# Side-chain preferences of a minibinder against a bacterial single-stranded DNA-binding protein

A tryptophan set on a strand, among arginines and glutamates, distinguishes this site on the single-stranded DNA-binding protein of Pseudomonadota. The designs compared here are variants of a 93-residue helical minibinder. Every judgement of binding comes from a predicted interface, so structures and outcomes alike are computed rather than measured.

Target sequence: MSTHFSGEGNIGSPPEYREFPSGNDEPRRLLRLNVYFDNPVPTKGGDFEDRGGFWAPVEIWHRDAEHWKDLYQKGMRVLVIGRMEREPWTDNEEQPRETWQINARSVGILPYRIESVTLSPKPQQEAAEPKPQANDDSAAPKETKRRK

Starting binder: DNPYYVSDEEYQKFKSDPEFNKLKQEALRLLLKLIKKIAEKLGDKELEKKLSEEGDLRFRRYVSYLIRQGDLEKGKKKLREFIKILEEAIKNV

The two are predicted to dock like this:
Amino acid sequence: MSTHFSGEGNIGSPPEYREFPSGNDEPRRLLRLNVYFDNPVPTKGGDFEDRGGFWAPVEIWHRDAEHWKDLYQKGMRVLVIGRMEREPWTDNEEQPRETWQINARSVGILPYRIESVTLSPKPQQEAAEPKPQANDDSAAPKETKRRK
Amino acid sequence: DNPYYVSDEEYQKFKSDPEFNKLKQEALRLLLKLIKKIAEKLGDKELEKKLSEEGDLRFRRYVSYLIRQGDLEKGKKKLREFIKILEEAIKNV
């Protein structure tokens, strides 16, 4: 069983975008965010103290990840929902090591520090031009019929 | 919604498969061995540390990519191919 993750944190570095070839299929696209998940605890003085936050890599696998590298920015606060993935390994000195990351289902931008947003037009407002077709691609993800 | 998000069931299919995990660990072991051998030949211990960190990161990305392909047997085949490449590279250092 995987471990569910839900947390808030701040993006700490510019997003990293990667593509992985898939033969004749559309490439797999990854956006990686380095997020600090703080743990603010109230103090007697009415301020907050970070009490054991942590850095984690947040991985977003999505066909729009290349576009999203320009949307997520260092300094944004985000809400992350996904799966915590832990990978044991043994280093060259035969020491047990563990790497972990968050595989994100969703990363929501919280509005702090955002001055304004502009939404794309609704699709029904597009001109009557031929739309680009997705390539015939057996590796293209399908929408799952999984019940909530 | 995210059509590339691997379901918990698919993720566990890979994580619970004994052969996939054996191949994954063997590939990582060989990758780190190759890096150590290169660093020893060049006499540069800092290079070993840097390359091991980068190699581990890139390998974990590659494994994540295989899982997202959703085909367990193809993933095993790809790891076997990678292992053969690493074994040949180690011989040539």

## 1. R61L+Y65F

Carrying R61L+Y65F, the binder is predicted to attach more firmly than the starting design, which has no reliable placement on the target. From helix 3, Leu61 rests against target Arg18, Phe20 and Leu30, while Phe65 meets target Phe20, Pro21, Ser22, Arg28 and Trp61. Removing a positive charge near Arg18 and offering nonpolar surface both plausibly help, although neither substitution is isolated. Both are carried forward.

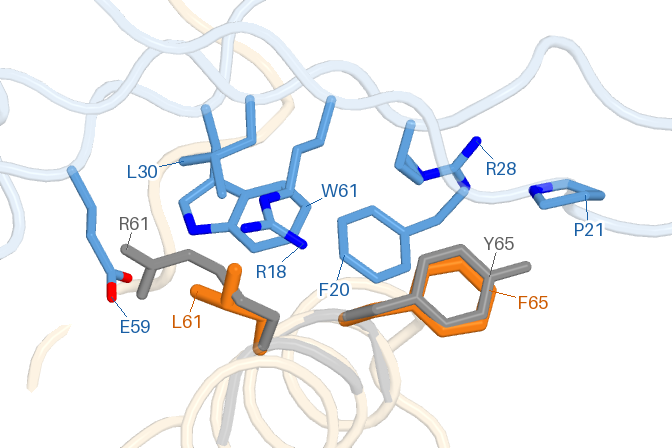
R61L+Y65F near target Arg18, Phe20, Arg28 and Trp61, with old side chains gray, new ones orange and target residues blue. Each close-up shows one of several predicted models, with close polar atoms joined by dashes; the text goes by what most predictions agree on, which may be fewer bonds.

## 2. N2D+L28W

N2D+L28W is an affinity-reducing change in the model. In the best design so far, the binder's loop residue Asn2 hydrogen-bonds to the backbone of target Trp61 and touches His62, while Leu28 in helix 2 lies against target Trp89. The variant cannot be placed with confidence. Either the new charge or the added bulk could be responsible, and neither substitution is kept.

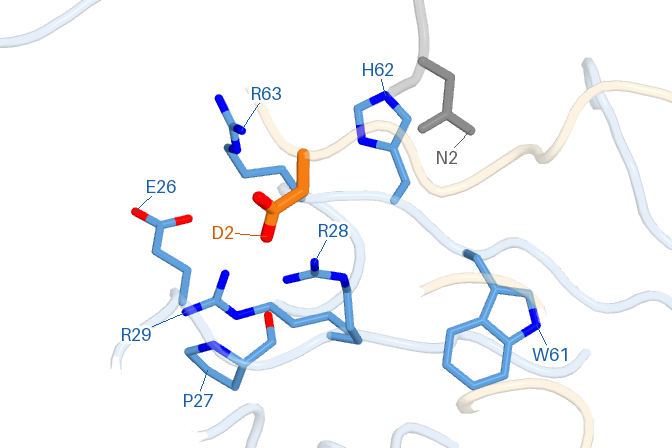
N2D, laid onto the earlier design's pose, near target Trp61, His62 and Arg63.

## 3. R58W

The predicted effect of R58W on binding is roughly neutral. Arg58 in helix 3 sits near the similarly charged target Arg18, which tryptophan only grazes. Binder Tyr62 also gains contact with target Phe20, but neither this nor removing the charge brings a clear advantage, so Arg58 stays.

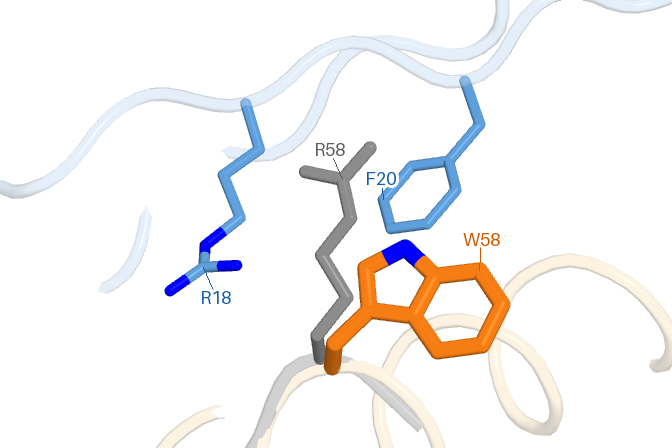
R58W beside target Arg18 and Phe20.

## 4. Y11H

With Y11H, the binder is expected to attach less firmly. Tyr11 in helix 1 lies against target Arg83 and Glu85, whereas the histidine variant has no dependable binding position. The smaller, more polar ring may cover these side chains less well. Tyr11 is retained.

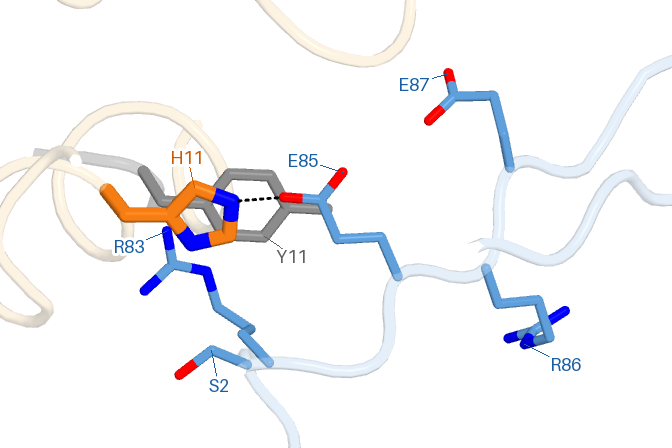
Y11H near target Arg83, Glu85 and Glu87.

## 5. R68N

R68N is predicted to be a strongly affinity-enhancing change. Arg68 in helix 3 touches target Trp61, forms a salt bridge with Glu85 and hydrogen-bonds to Asn103, but lies close to the positive Arg83. Asn68 keeps the Trp61 contact and hydrogen-bonds to target Arg28 through both backbone and side chain.

Binder Tyr5 gains a hydrogen bond to target Arg83, while binder Glu54 loses its salt bridge to Arg18 and binder Phe65 leaves Ser22. A short, neutral amide apparently suits this arginine-flanked position well enough to outweigh the losses. R68N joins the best design so far.

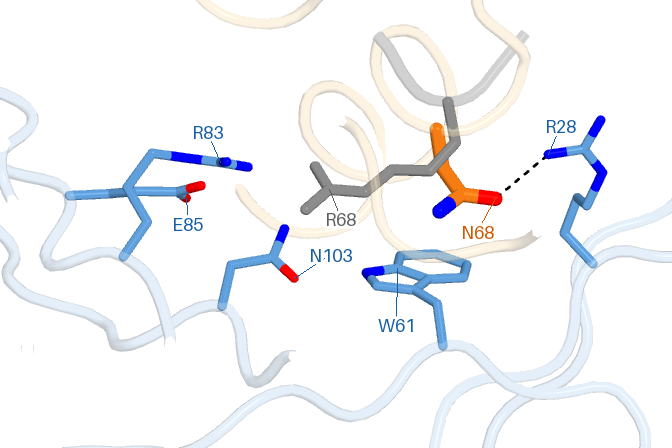
R68N among target Arg28, Trp61, Arg83, Glu85 and Asn103.

## 6. L32F

The computed effect of L32F is about neutral. Leu32 in helix 2 contacts target Trp89, and its backbone hydrogen-bonds to Asn92. Phenylalanine spreads across Trp89, Asp91 and Asn92 but lacks that bond, perhaps an even exchange. Leu32 remains.

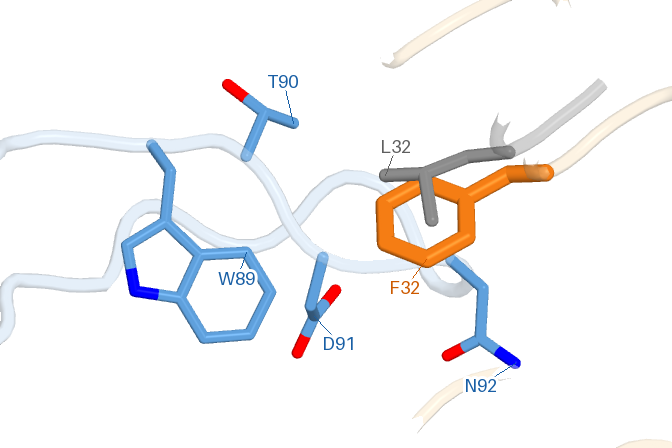
L32F beside target Trp89, Asp91 and Asn92.

## 7. D56A

Carrying D56A, the binder is predicted to hold the target more firmly. Asp56 in helix 3 only brushes target Trp89 and Thr99, whereas alanine settles against Trp89. A methyl group probably suits the indole ring better than a carboxylate, which is costly to withdraw from water.

Elsewhere, binder Asp8 and Lys36 gain contact with target Ser2 and Asn92, respectively, and binder Glu53 forms a salt bridge with target Arg97. Binder Arg60 leaves target Thr99, and binder Ser64 loses its hydrogen bond to target Glu59. D56A is carried forward.

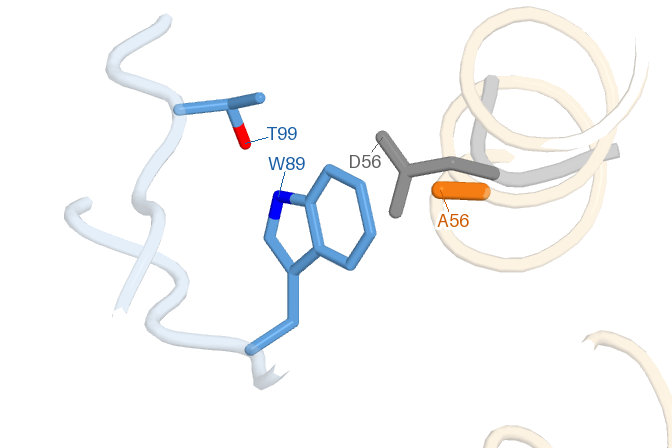
D56A beside target Trp89 and Thr99.

## 8. F65W

F65W sharply reduces modelled affinity. Phe65 in helix 3 touches target Phe20, Arg28 and Trp61, but tryptophan keeps only the latter two. Although binder Ser64 gains contact with Trp61, binder Asp8 leaves target Ser2 and binder Gln69 loses its hydrogen bond to target Ser22. The larger ring may fit poorly and shift its neighbours. Phe65 stays.

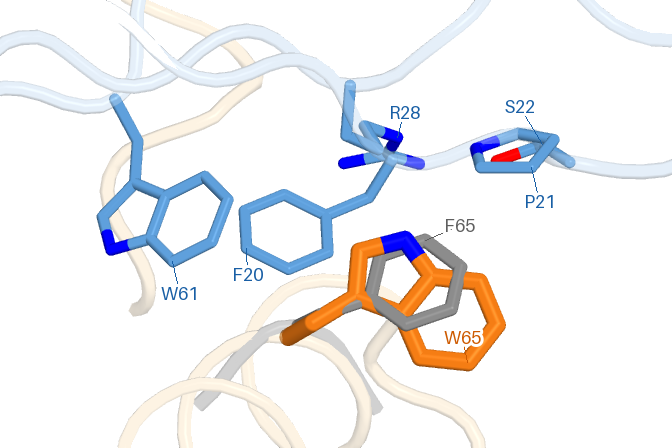
F65W among target Phe20, Ser22, Arg28 and Trp61.

## 9. Y5Q+L32F

The effect of Y5Q+L32F on predicted binding is strongly detrimental. The binder's loop residue Tyr5 hydrogen-bonds to the backbone and side chain of target Arg83 and lies across Asn103, Ala104 and Arg105. Glutamine instead offers only hydrogen bonds to Asn103 and the Ala104 backbone.

Phe32 again replaces a backbone bond to target Asn92 with packing. Binder Ser52 gains a bond to Asn92, binder Lys36 and Glu48 lose contact with it, and binder Asn2 leaves target His62. Since L32F alone is neutral in design 6, loss of the tyrosine ring is the likelier cause. Neither substitution is kept.

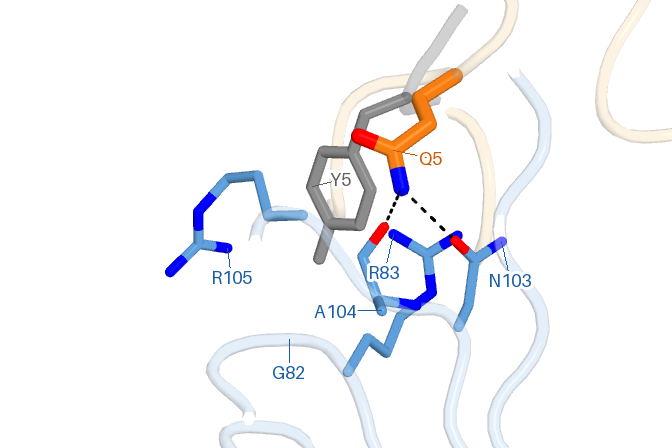
Y5Q near target Arg83, Asn103, Ala104 and Arg105.

## 10. E48V+L61N

With E48V+L61N, both in helix 3, the binder is expected to attach less firmly. Val48 offers no stable contact in place of the hydrogen bond from Glu48 to target Asn92. Leu61 now rests on target Arg18 and Arg32, whereas asparagine merely skims these, Phe20 and Glu59. Binder Arg60 also loses its salt bridge with Glu59. Lost nonpolar packing is a plausible cause, but the two substitutions are not separated here. Both are set aside.

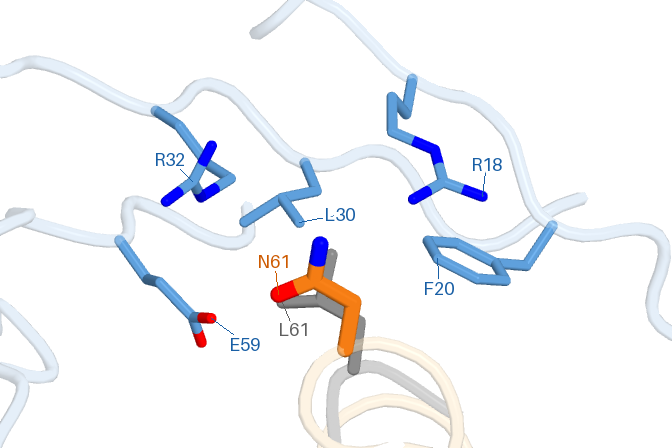
L61N near target Arg18, Phe20, Arg32 and Glu59.

## 11. L32F

L32F, now alone in the binder carrying Ala56, is predicted to be affinity-neutral. Packing against target Trp89 and Asp91 persists, and the backbone bond to Asn92 again gives way to packing. Binder Ser52 engages Asn92 and binder Lys15 bonds to the target Arg86 backbone, possibly offsetting the contacts lost by binder Lys36 and Glu53. Leucine is retained.

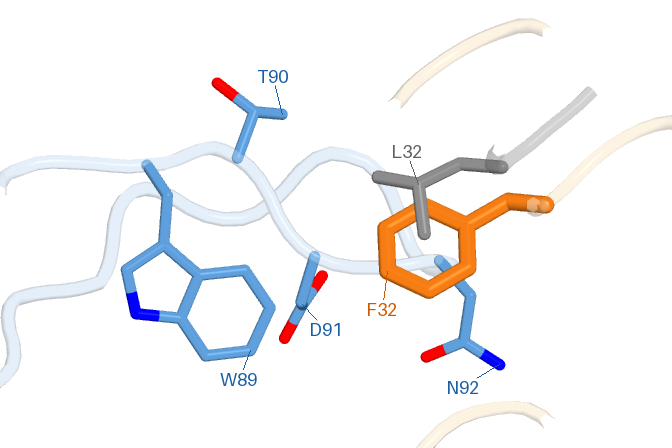
L32F with target Trp89, Thr90, Asp91 and Asn92.

## 12. L28Q

The modelled effect of L28Q is close to neutral. Glutamine lies against target Trp89 as leucine does, suggesting that this helix 2 position tolerates a polar side chain of similar size. Binder Lys36 and Glu53 lose their contacts with target Asn92 and Arg97 at no evident cost. Leu28 stays.

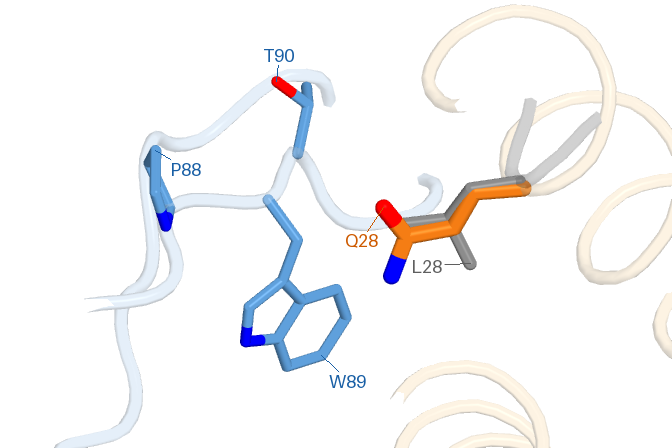
L28Q beside target Pro88, Trp89 and Thr90.

## 13. E48S

Carrying E48S, the binder is predicted to attach about as firmly as the best design so far. Serine makes no lasting contact, so the hydrogen bond from Glu48 to target Asn92 appears dispensable. This points toward L61N as the liability in design 10, although valine is not tested alone. Glu48 remains.

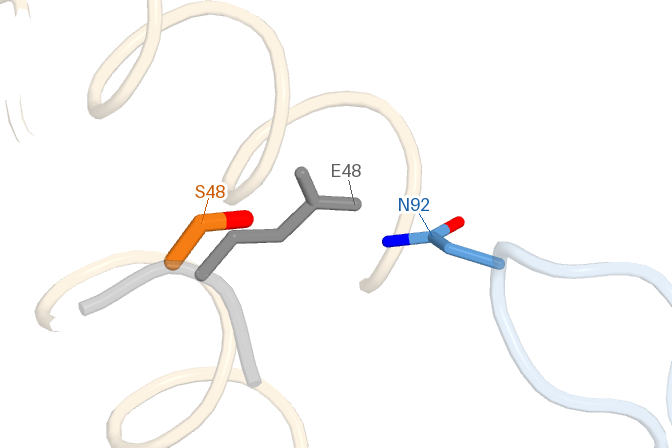
E48S near target Asn92.

## 14. Y5W

Y5W is an affinity-neutral change in the prediction. Tryptophan gives up tyrosine's hydrogen bonds to target Arg83, but covers Arg83, Asn103, Ala104 and Arg105 and bonds to the backbone and side chain of Asn103. Binder Asp1 gains a salt bridge with target Arg105. Set beside design 9, this suggests that aromatic coverage matters more than particular hydrogen bonds. Tyr5 is kept.

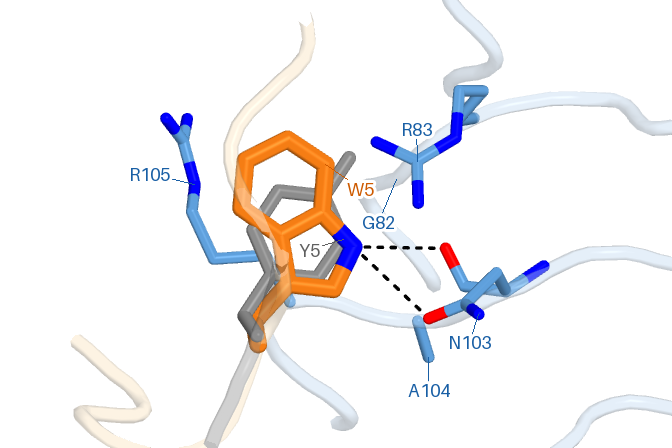
Y5W near target Arg83, Asn103, Ala104 and Arg105.

## 15. K36M

K36M has little effect on computed binding. Lysine and methionine both reach from helix 2 to target Asn92, so the contact seems not to require a charge. Binder Gln12 gains a hydrogen bond to the target Met1 backbone without clear benefit. Lys36 stays.

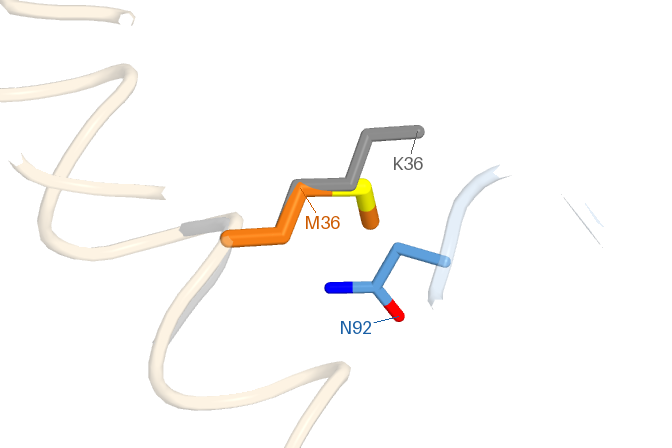
K36M beside target Asn92.

## 16. L61Y

With L61Y, the binder is expected to attach less firmly. Tyrosine keeps leucine's contacts with target Arg18 and Arg32, adds Phe20 and Leu30, and hydrogen-bonds to Arg32, while binder Arg60 regains target Thr99. These added contacts do not explain the decline. Leu61 is retained.

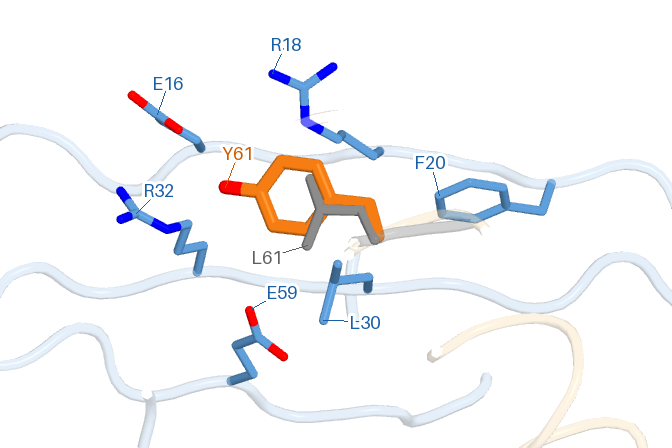
L61Y among target Arg18, Phe20, Leu30 and Arg32.

## The resulting interface

The best design overall is design 7, which carries D56A+R61L+Y65F+R68N. It has a confidently modelled interface and is predicted to bind far better than the start.

Final binder: DNPYYVSDEEYQKFKSDPEFNKLKQEALRLLLKLIKKIAEKLGDKELEKKLSEEGALRFRLYVSFLINQGDLEKGKKKLREFIKILEEAIKNV

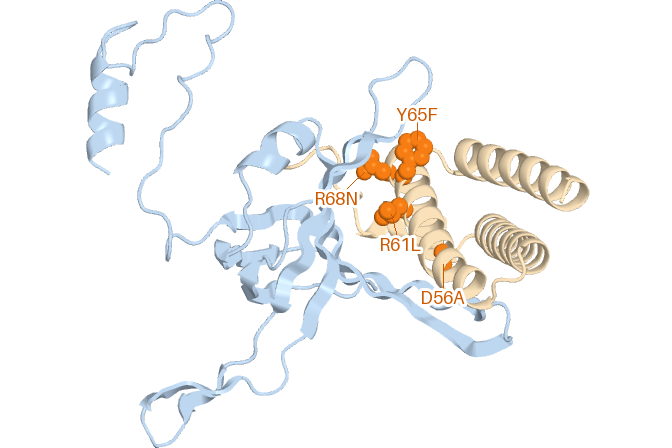
The whole final complex, with the target pale blue, the binder pale orange and side chains that differ from the start as orange spheres.

On binder helix 3, the predictions favor small, nonpolar Ala56 against target Trp89, aliphatic Leu61 against Arg18 and Arg32, and Phe65 among Phe20, Arg28 and Trp61. Binder position 68 does far better as a neutral amide bonded to target Arg28 than as an arginine. Near the binder's amino terminus, the predictions favor tyrosine or tryptophan at position 5, across target Asn103 to Arg105, and tyrosine at position 11, against target Arg83 and Glu85.

Binder positions 28, 32, 36, 48 and 58 each tolerate an alternative without gain. The predictions disfavor aspartate at 56, tyrosine and probably asparagine at 61, tryptophan at 65, histidine at 11, the N2D+L28W pair and, probably, loss of the ring at 5. Overall, they favor side chains matched in size and charge to the local surface over those that simply add contacts.